The starting design is a 93-residue helical minibinder set against a bacterial macro domain protein, O-acetyl-ADP-ribose deacetylase, also known as a regulator of RNase III.

Target sequence: MMITYVKGNLLEDKAEALVNTVNTVGVMGKGIALAFKQAFPHNFRVYADACKTGTFGIGKILPVRDTNLLYGDKLIVNLPTKAHWRQPSEYEFVEAGLIALVDYLKANAVGSLALPALGCGNGGLRWDVVKPMIERYLEQFDIDIVVYEPL

Starting binder sequence: SKPLEDMSKEELKKKAHNLAKQLRKSKDDDEKLDLMNQIIDVVKVLLENHGGGLDLEDTIKQAKQIEKFFREQLGKKADKQIKKLRKEVKKYE

Predicted structure:
């Protein structure tokens, strides 16, 4: 299975599942996370509650079904790349999130997936390090996977 | 076809999404404007018949995203449709 790399607006992707990069303190304030908050407010409310109750953290993902009038029905997979929005992303957090995503994809029927360049925007991680990490974990799957390159 | 007033919230959401897909694919400005008007009609019914509490707030936020989408698709040619949508949303703000 070949992973496809594109540029553009992740929210417009036709994939069933969209990955959202988040912190673990319940704020979607900048970048792609802010766009997800605006487009998928139910997802934001579930995510914020999970952060508040401590049931969501580094090394876990939080999948939430939501809908948007422009983008349709989506499975939003919240994947933490930061502990706090004021801190940089860490490669270890991205890898732990990918492991959890792999476990989820093995246990659940997901027809297609789109994800951003995890931690490479405001998080500051290098794409030339994150790209092979994504490939290493996701190349095993037979579904359509689209990765949105950094700007 | 089924009147919008008789559609469920889920049917209306699916209709709006399908109209947006058609709008993105269209290469005809007049067709795009007609599709924009149809999307506005769906949003009107959602606000009138299915709005309340969090659902109303979410619909208002998504309508503002739709204004931005119309601008992206036709620029200033969408001004009338953007103004029309904004006027409908203001009734509920």
């Amino acid at each position: 299975m070949m992973i496809t790399y594109v540029k553009g607006n992740l929210l417009e992707d036709k994939a069933e599942a969209l990955v959202n990069t988040v912190n673990t303190v319940g704020v979607m304030g900048k970048g792609i996370a802010l766009a997800f908050k605006q487009a998928f407010p139910h997802n934001f409310r579930v995510y914020a509650d999970a952060c508040k109750t401590g049931t969501f953290g580094i090394g876990k993902i939080l999948p939430v079904r939501d809908t948007n009038l422009l983008y349709g029905d989506k499975l939003i997979v919240n994947l933490p790349t930061k502990a706090h929005w004021r801190q940089p992303s860490e490669y270890e957090f991205v890898e732990a999130g990918l492991i959890a995503l792999v476990d989820y994809l093995k246990a659940n029927a997901v027809g297609s997936l789109a994800l951003p360049a995890l931690g490479c925007g405001n998080g500051g991680l290098r794409w030339d390090v994150v790209k092979p990490m994504i490939e290493r974990y996701l190349e095993q799957f037979d579904i359509d996977i689209v990765v949105y390159e950094p700007l | 076809s089924k009147p919008l007033e008789d559609m469920s919230k889920e049917e209306l959401k699916k209709k709006a999404h399908n109209l947006a897909k058609q709008l993105r694919k269209s290469k005809d400005d007049d067709e795009k404007l007609d599709l924009m008007n149809q999307i506005i009609d769906v949003v009107k019914v959602l606000l009138e018949n299915h709005g309340g509490g969090l659902d109303l707030e979410d619909t208002i936020k998504q309508a503002k995203q739709i204004e931005k989408f119309f601008r992206e698709q036709l620029g200033k040619k969408a001004d009338k449709q953007i103004k029309k949508l904004r006027k409908e949303v203001k009734k509920y703000e």

All structures here are computed, and every effect on binding is a prediction drawn from them, not a measurement.

The binder sits over the target's loop from N68 to G72. Binder residues K13, A16 and H17 in helix 1, L46 in helix 2, and Q62 and I66 in helix 3 surround the target's L69, while A20, I66 and F69 meet the target's L70. Helix 3 also runs past the target's helical residues Q38, P41 and R45. Each swap below changes a binder residue in the running best, which is initially this design.

## Design 1: D58E

D58, in helix 3, rests against the target's P41 and forms a salt bridge with its R45. The binder with D58E is predicted to underperform the running best, so the swap is dropped.

E58 keeps the salt bridge but loses P41, and a new salt bridge between the binder's R24 and the target's E12 does not compensate. Charge alone seems insufficient, and the shorter aspartate may fit better between proline and arginine.

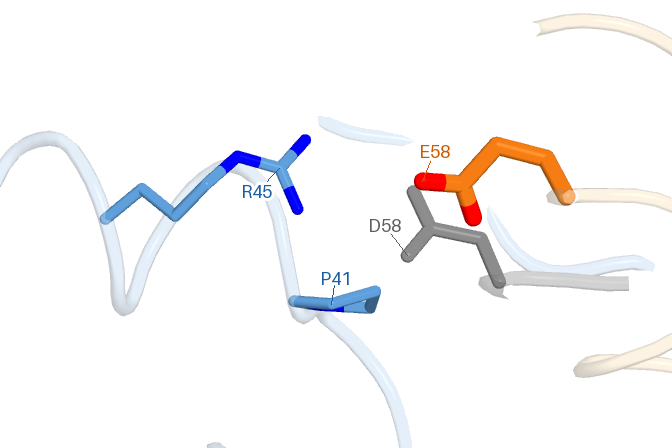
D58E beside target P41 and R45, with the old side chain in gray, the new one in orange and the target's residues in blue. In every panel, a dashed line is a polar contact in that particular model; a bond that most other predictions lack is treated as absent in the text.

## Design 2: D58S

D58S puts a small, neutral side chain in place of the aspartate that contacts target P41 and R45. Computed against the running best, the outcome is negative for binding, and D58 stays.

S58 only grazes P41 and has no salt bridge, and the binder's L54 also loses contact with R45. Serine probably lacks both the charge and the reach to hold this edge of the interface.

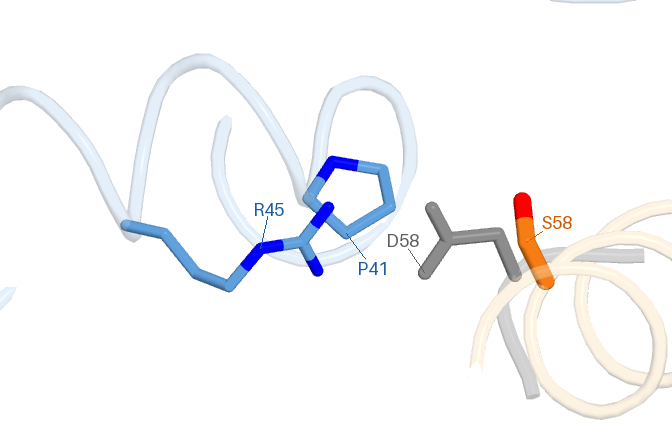
D58S with target P41 and R45.

## Design 3: D58Y

D58Y offers an aromatic ring to the same target pair, P41 and R45. This binder is predicted to be looser than the running best and is set aside.

Y58 lies against target P41 and H42 and hydrogen-bonds to H42, but the salt bridge is gone. Binder L54 loses R45, Q65 loses its hydrogen bond to target N68, and E10 approaches the like-charged target D73, although R24 gains E12. Of the residues tried at 58, only aspartate engages both P41 and R45, which may explain its advantage.

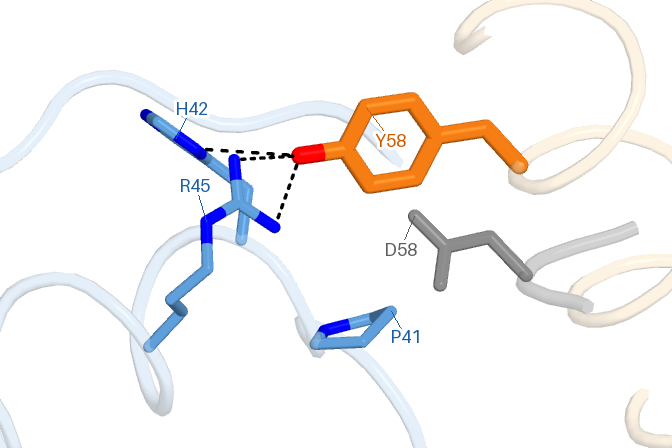
D58Y with target P41, H42 and R45.

## Design 4: K13D+A16E+D58G+F69H

In helix 1, K13 touches target T67 and L69, and A16 touches L69. In helix 3, D58 holds P41 and R45, and the binder's F69 meets target L70. After these swaps, the binder is expected to bind far more loosely, and none is kept.

The model finds no reliable placement for it. Acidic groups beside an exposed leucine and the loss of the aspartate are plausible causes, but their effects cannot be separated.

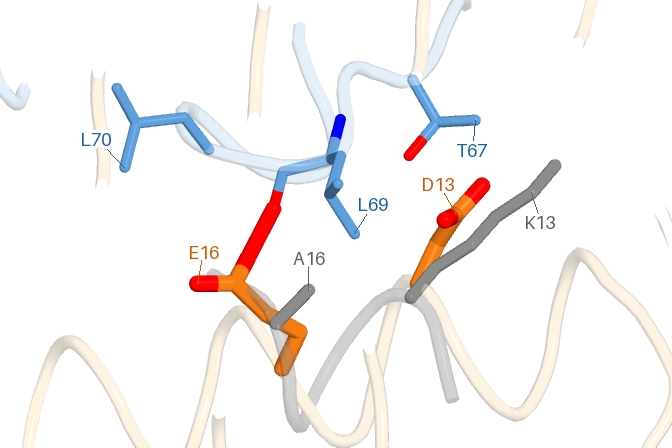
K13D+A16E with target T67, L69 and L70.

## Design 5: L54N

L54, in helix 3, leans on the target's R45. Given L54N, the model expects improved binding, and this design becomes the running best.

N54 touches the same arginine and makes no new bond, so the contacts do not explain the gain. A small polar amide may simply suit this charged neighborhood better than leucine does.

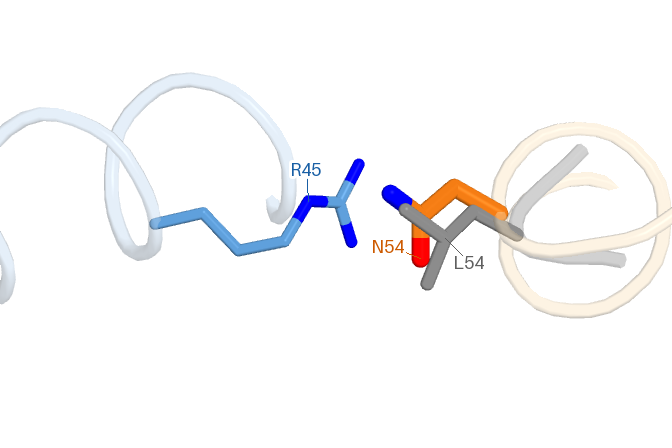
L54N with target R45.

## Design 6: H17Q

H17, in helix 1, shares a main-chain hydrogen bond with target L69, hydrogen-bonds to the backbone of Y71, and lies against Y71 and G72. Per the model, H17Q probably impairs recognition of the target, so H17 is retained.

Q17 hydrogen-bonds to target T67, D73 and the N68 backbone, and touches L69 and G72. It gives up Y71 and the main-chain bond to L69. The flat histidine ring likely fits this loop in a way that other hydrogen bonds cannot replace.

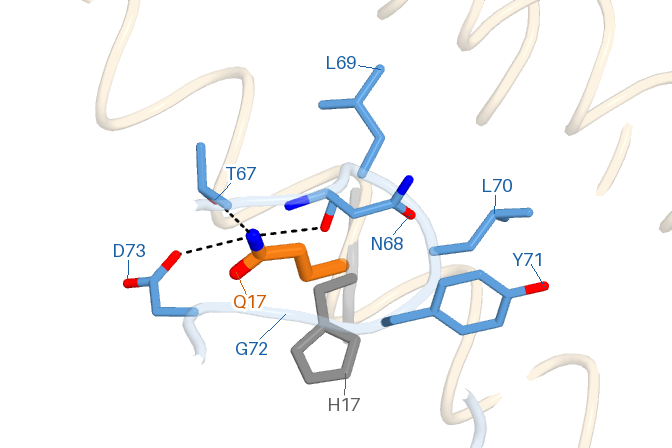
H17Q with the target stretch from T67 to D73.

## Design 7: K14A+A16R+A20E+N54Q

In helix 1, K14 brushes target D73, while A16 and A20 meet L69 and L70, respectively. N54 touches R45. The binder with these swaps is predicted to fall far below the running best and is discarded.

Its position on the target is uncertain. Long, charged side chains replacing the alanines could crowd the target's leucines, though no single swap can be blamed.

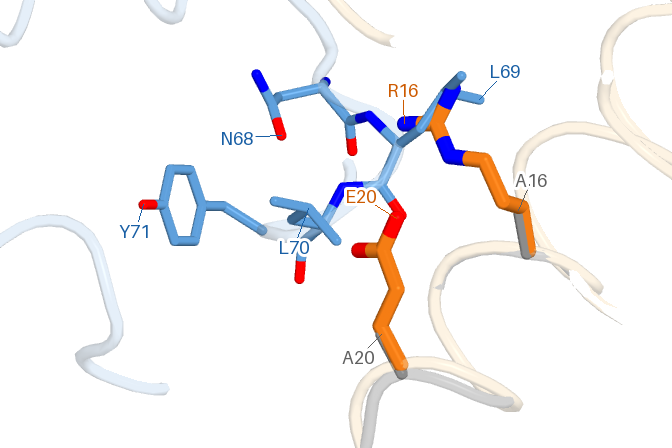
A20E+A16R laid onto the earlier design's pose, with target N68, L69, L70 and Y71.

## Design 8: R24K+V43Y+N54Q+I66F

R24, in helix 1, hydrogen-bonds to the backbone of target L70, and V43, in helix 2, skims L69. In helix 3, N54 touches R45 and I66 touches both leucines. The computed outcome is strongly negative for binding, leaving the running best unchanged.

K24 forms a salt bridge with target E12, Y43 reaches L69, Q54 keeps R45, and F66 keeps both leucines. However, binder A20 loses L70, Q62 no longer rests against L69, and H17 shifts its hydrogen bonding from the Y71 backbone to those of L70 and G72. The added aromatic bulk may distort the pocket around the leucines.

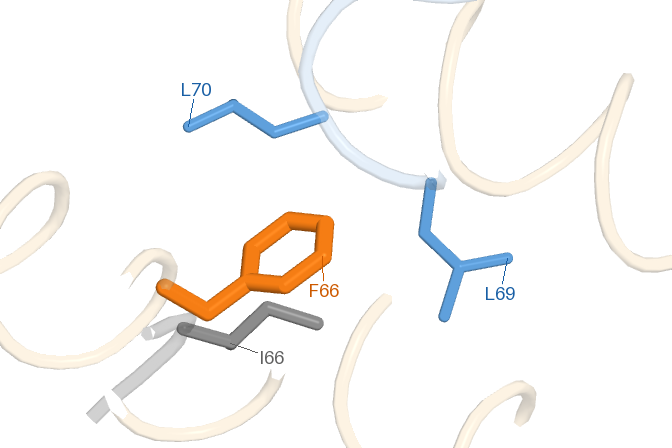
I66F with target L69 and L70.

## Design 9: N54E+Q62W+Q65V+F69R

All these positions lie in helix 3. N54 touches target R45, and Q62 lies against N68 and L69 while hydrogen-bonding to the L69 backbone. Q65 hydrogen-bonds to N68 and the Q38 backbone, and the binder's F69 covers target L70. This binder is predicted to be far looser than the running best and goes no further.

No dependable complex emerges. Tryptophan may be too large for position 62, and arginine may be a poor partner for L70, but neither is tested alone.

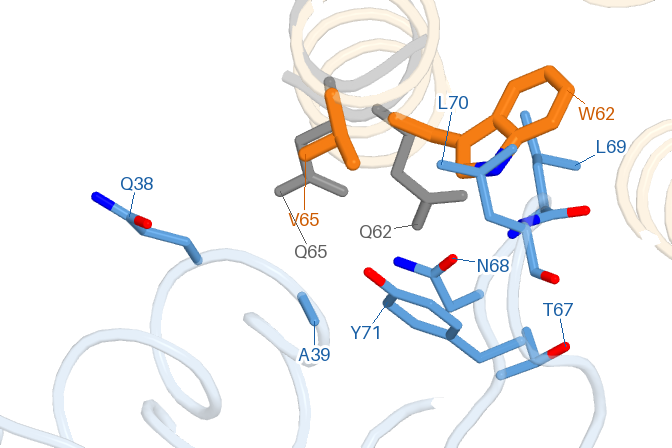
Q62W+Q65V laid onto the earlier design's pose, with target Q38, A39 and T67 through Y71.

## Design 10: H17K

H17K places a flexible, positive side chain where histidine meets target L69, Y71 and G72. After this swap, the binder is expected to bind much more loosely, and H17 again stays.

K17 preserves the main-chain bond to L69 and the contact with Y71 and G72, but loses the hydrogen bond to the Y71 backbone. That seems a modest change for so large a drop. Together with H17Q, it suggests that the ring's shape and hydrogen-bonding geometry both matter.

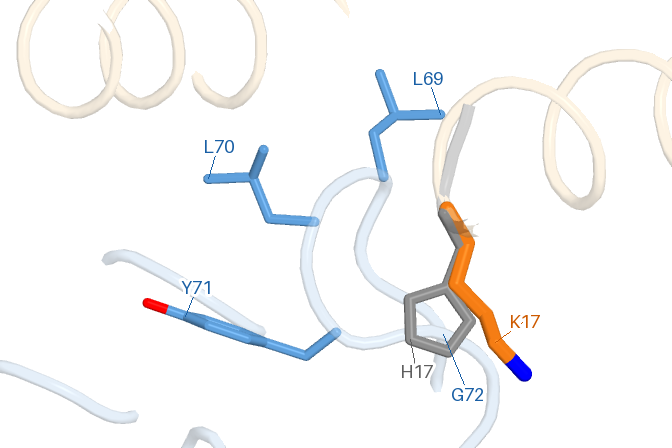
H17K with target L69, L70, Y71 and G72.

## Design 11: A20N+D41N+K61L+Q62N

A20 touches target L70, and Q62 engages N68 and L69. Neither D41, in helix 2, nor K61, in helix 3, has a lasting target contact. Given these swaps, the model expects improved binding, and all are carried into the new running best.

N20 keeps L70 and adds a hydrogen bond to the target's L69 backbone, while L61 gives P41 a nonpolar partner. N62 reproduces the glutamine's contacts, and N41 remains away from the target. Binder R24 loses its bond to L70, and I66 loses that leucine too. The new contacts at 20 and 61 plausibly outweigh these losses, but the gain belongs to the set.

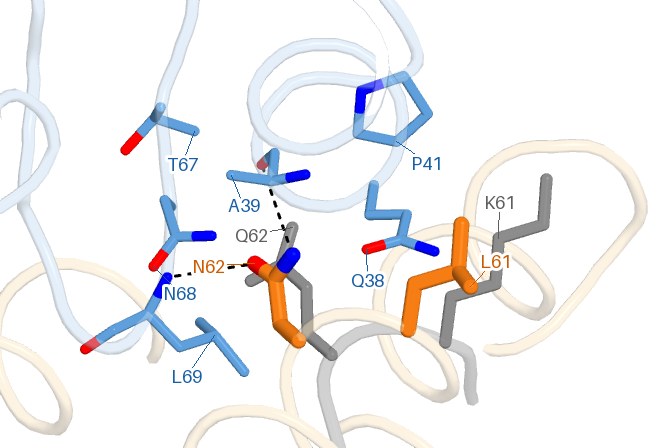
Q62N+K61L with target Q38, A39, P41, T67, N68 and L69.

## Design 12: D58E+N62A+Q65N+F69M

Along helix 3, D58 holds target P41 and R45, N62 engages N68 and L69, Q65 meets Q38, A39 and N68, and F69 covers L70. Per the model, these swaps probably impair recognition severely, and none is adopted.

The binder cannot be placed with confidence. D58E is already unfavorable alone, and alanine at 62 has no side chain able to hydrogen-bond to the loop, so several losses may be adding up.

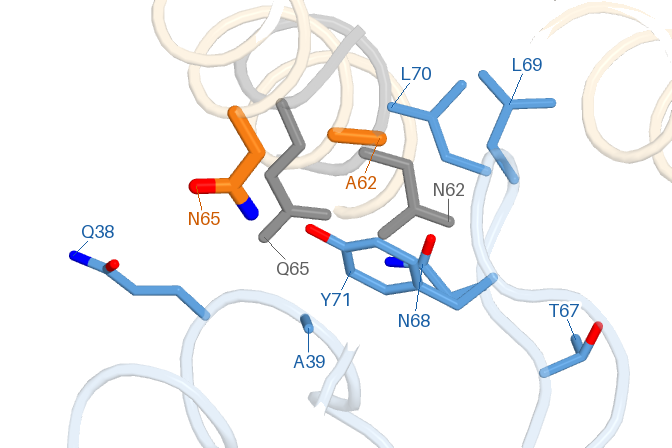
Q65N+N62A with target Q38, A39 and T67 through Y71.

## Design 13: H17Q+N20F+N54D+N62Q

H17 contacts target L69, Y71 and G72, while N20 bonds to the L69 backbone and touches L70. N54 meets R45, and N62 engages N68 and L69. The binder with these swaps is predicted to underperform the running best, which stands.

Q17 again trades Y71 and the main-chain bond for bonds to target T67, N68 and D73. F20 touches both leucines but loses the hydrogen bond. D54 gains a salt bridge with R45, Q62 keeps the asparagine's contacts, and R24 regains the L70 backbone. H17Q, unfavorable alone, may mask any benefit from the others.

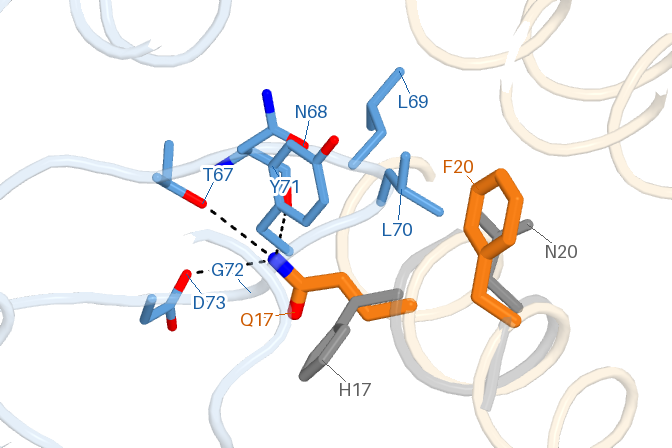
H17Q+N20F with the target stretch from T67 to D73.

## Design 14: Q65I

Q65, in helix 3, touches target A39 and hydrogen-bonds to N68 and the Q38 backbone. The computed outcome of Q65I is positive for binding, and this design takes over as the running best.

I65 gives up the hydrogen bonds and nestles against target A39 and Y71, while binder H17 gains bonds to the backbones of L70 and G72. A branched hydrophobic side chain likely suits the alanine and the tyrosine ring better than an amide, and may help seat the loop against helix 1.

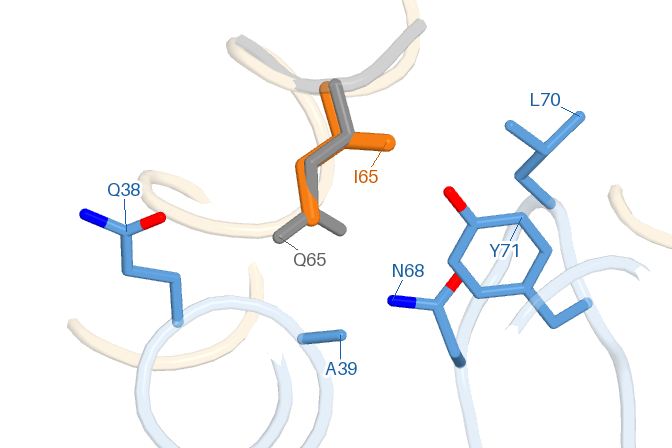
Q65I with target Q38, A39, N68, L70 and Y71.

## Design 15: L46A

L46 reaches from helix 2 to the target's L69. With L46A, the binder is predicted to be far looser than the running best, so the leucine remains.

A46 makes no lasting contact with the target. Shortening the side chain probably leaves a gap in the pocket around L69, and may also weaken the binder's own core.

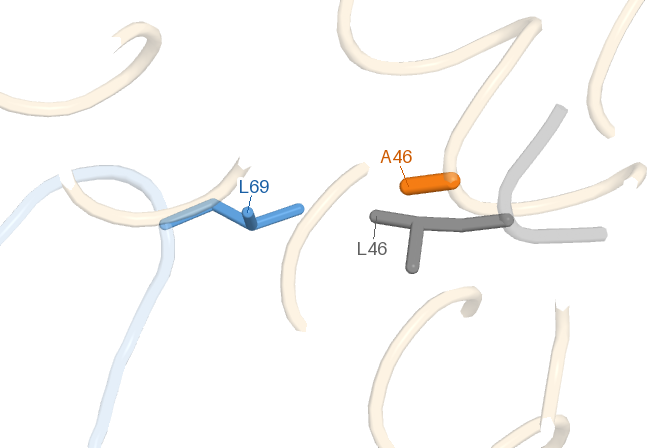
L46A with target L69.

## Design 16: L61W

L61, in helix 3, rests on the target's P41. After L61W, the binder is expected to bind more loosely, and the swap is dropped.

W61 touches target Q38 as well as P41, and binder E57 gains a salt bridge with R45. These added contacts do not explain the decline, though the large ring may fit this spot less comfortably than leucine.

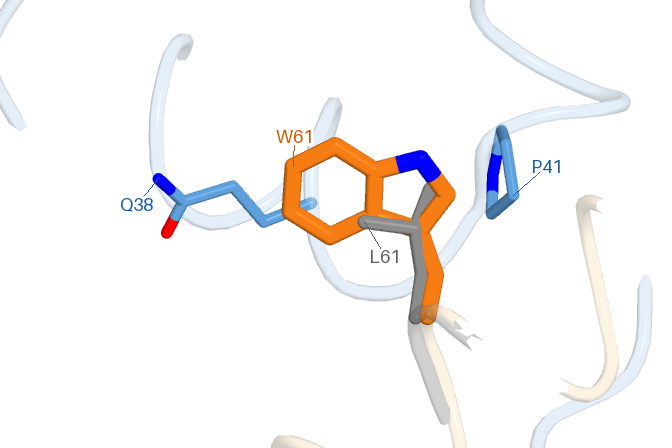
L61W with target Q38 and P41.

## Design 17: R24K

R24, in helix 1, now makes only glancing contact with target E12 and L70. Given R24K, the model expects essentially unaltered binding, and the running best keeps its arginine.

K24 just brushes E12. The position appears peripheral in this design, so either positive side chain serves.

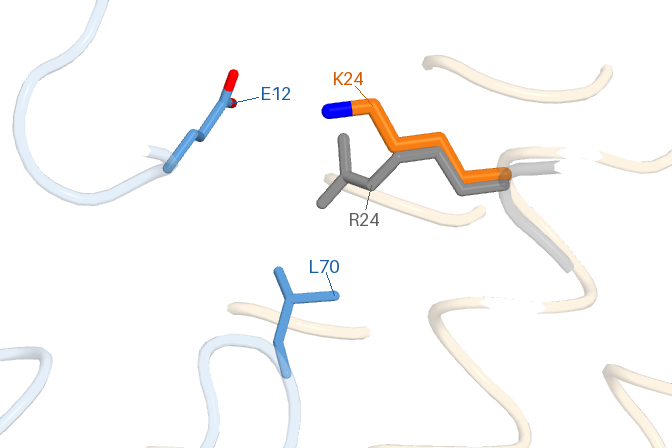
R24K with target E12 and L70.

## The best design and what the target favors

The best design overall is design 14, which carries A20N+D41N+L54N+K61L+Q62N+Q65I. It is predicted to bind far better than the start, and its modeled interface is confident.

Final binder sequence: SKPLEDMSKEELKKKAHNLNKQLRKSKDDDEKLDLMNQIINVVKVLLENHGGGNDLEDTILNAKIIEKFFREQLGKKADKQIKKLRKEVKKYE

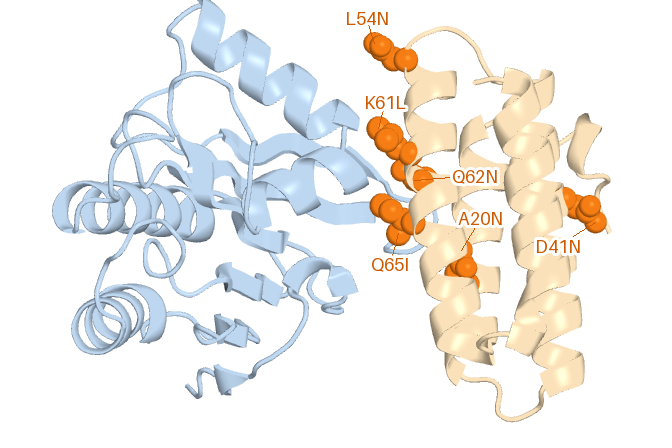
The final complex, with the target in pale blue, the binder in pale orange and the side chains that differ from the start as orange spheres.

The predictions favor a close-fitting pocket around the target's L69, lined by binder K13, A16, L46 and I66, with F69 covering target L70. The full leucine side chain at 46 is especially important. Polar groups address the loop's backbone: histidine at 17 is preferred to glutamine or lysine, and asparagines at 20 and 62 bond to L69, although neither is tested alone.

Along helix 3, the predictions favor isoleucine at 65 against target A39 and Y71, leucine rather than tryptophan at 61 against P41, aspartate at 58 spanning P41 and R45, and asparagine rather than leucine at 54 beside R45. Position 24 accepts arginine or lysine.

The clearest changes to avoid are replacing H17 or D58 and shrinking L46. New charges or large aromatic rings at 16, 43, 62, 66 or 69, beside the target's leucines, also look risky, though that evidence comes only from combined swaps. Throughout, predicted binding seems to depend more on how well a side chain fits than on how many contacts it adds.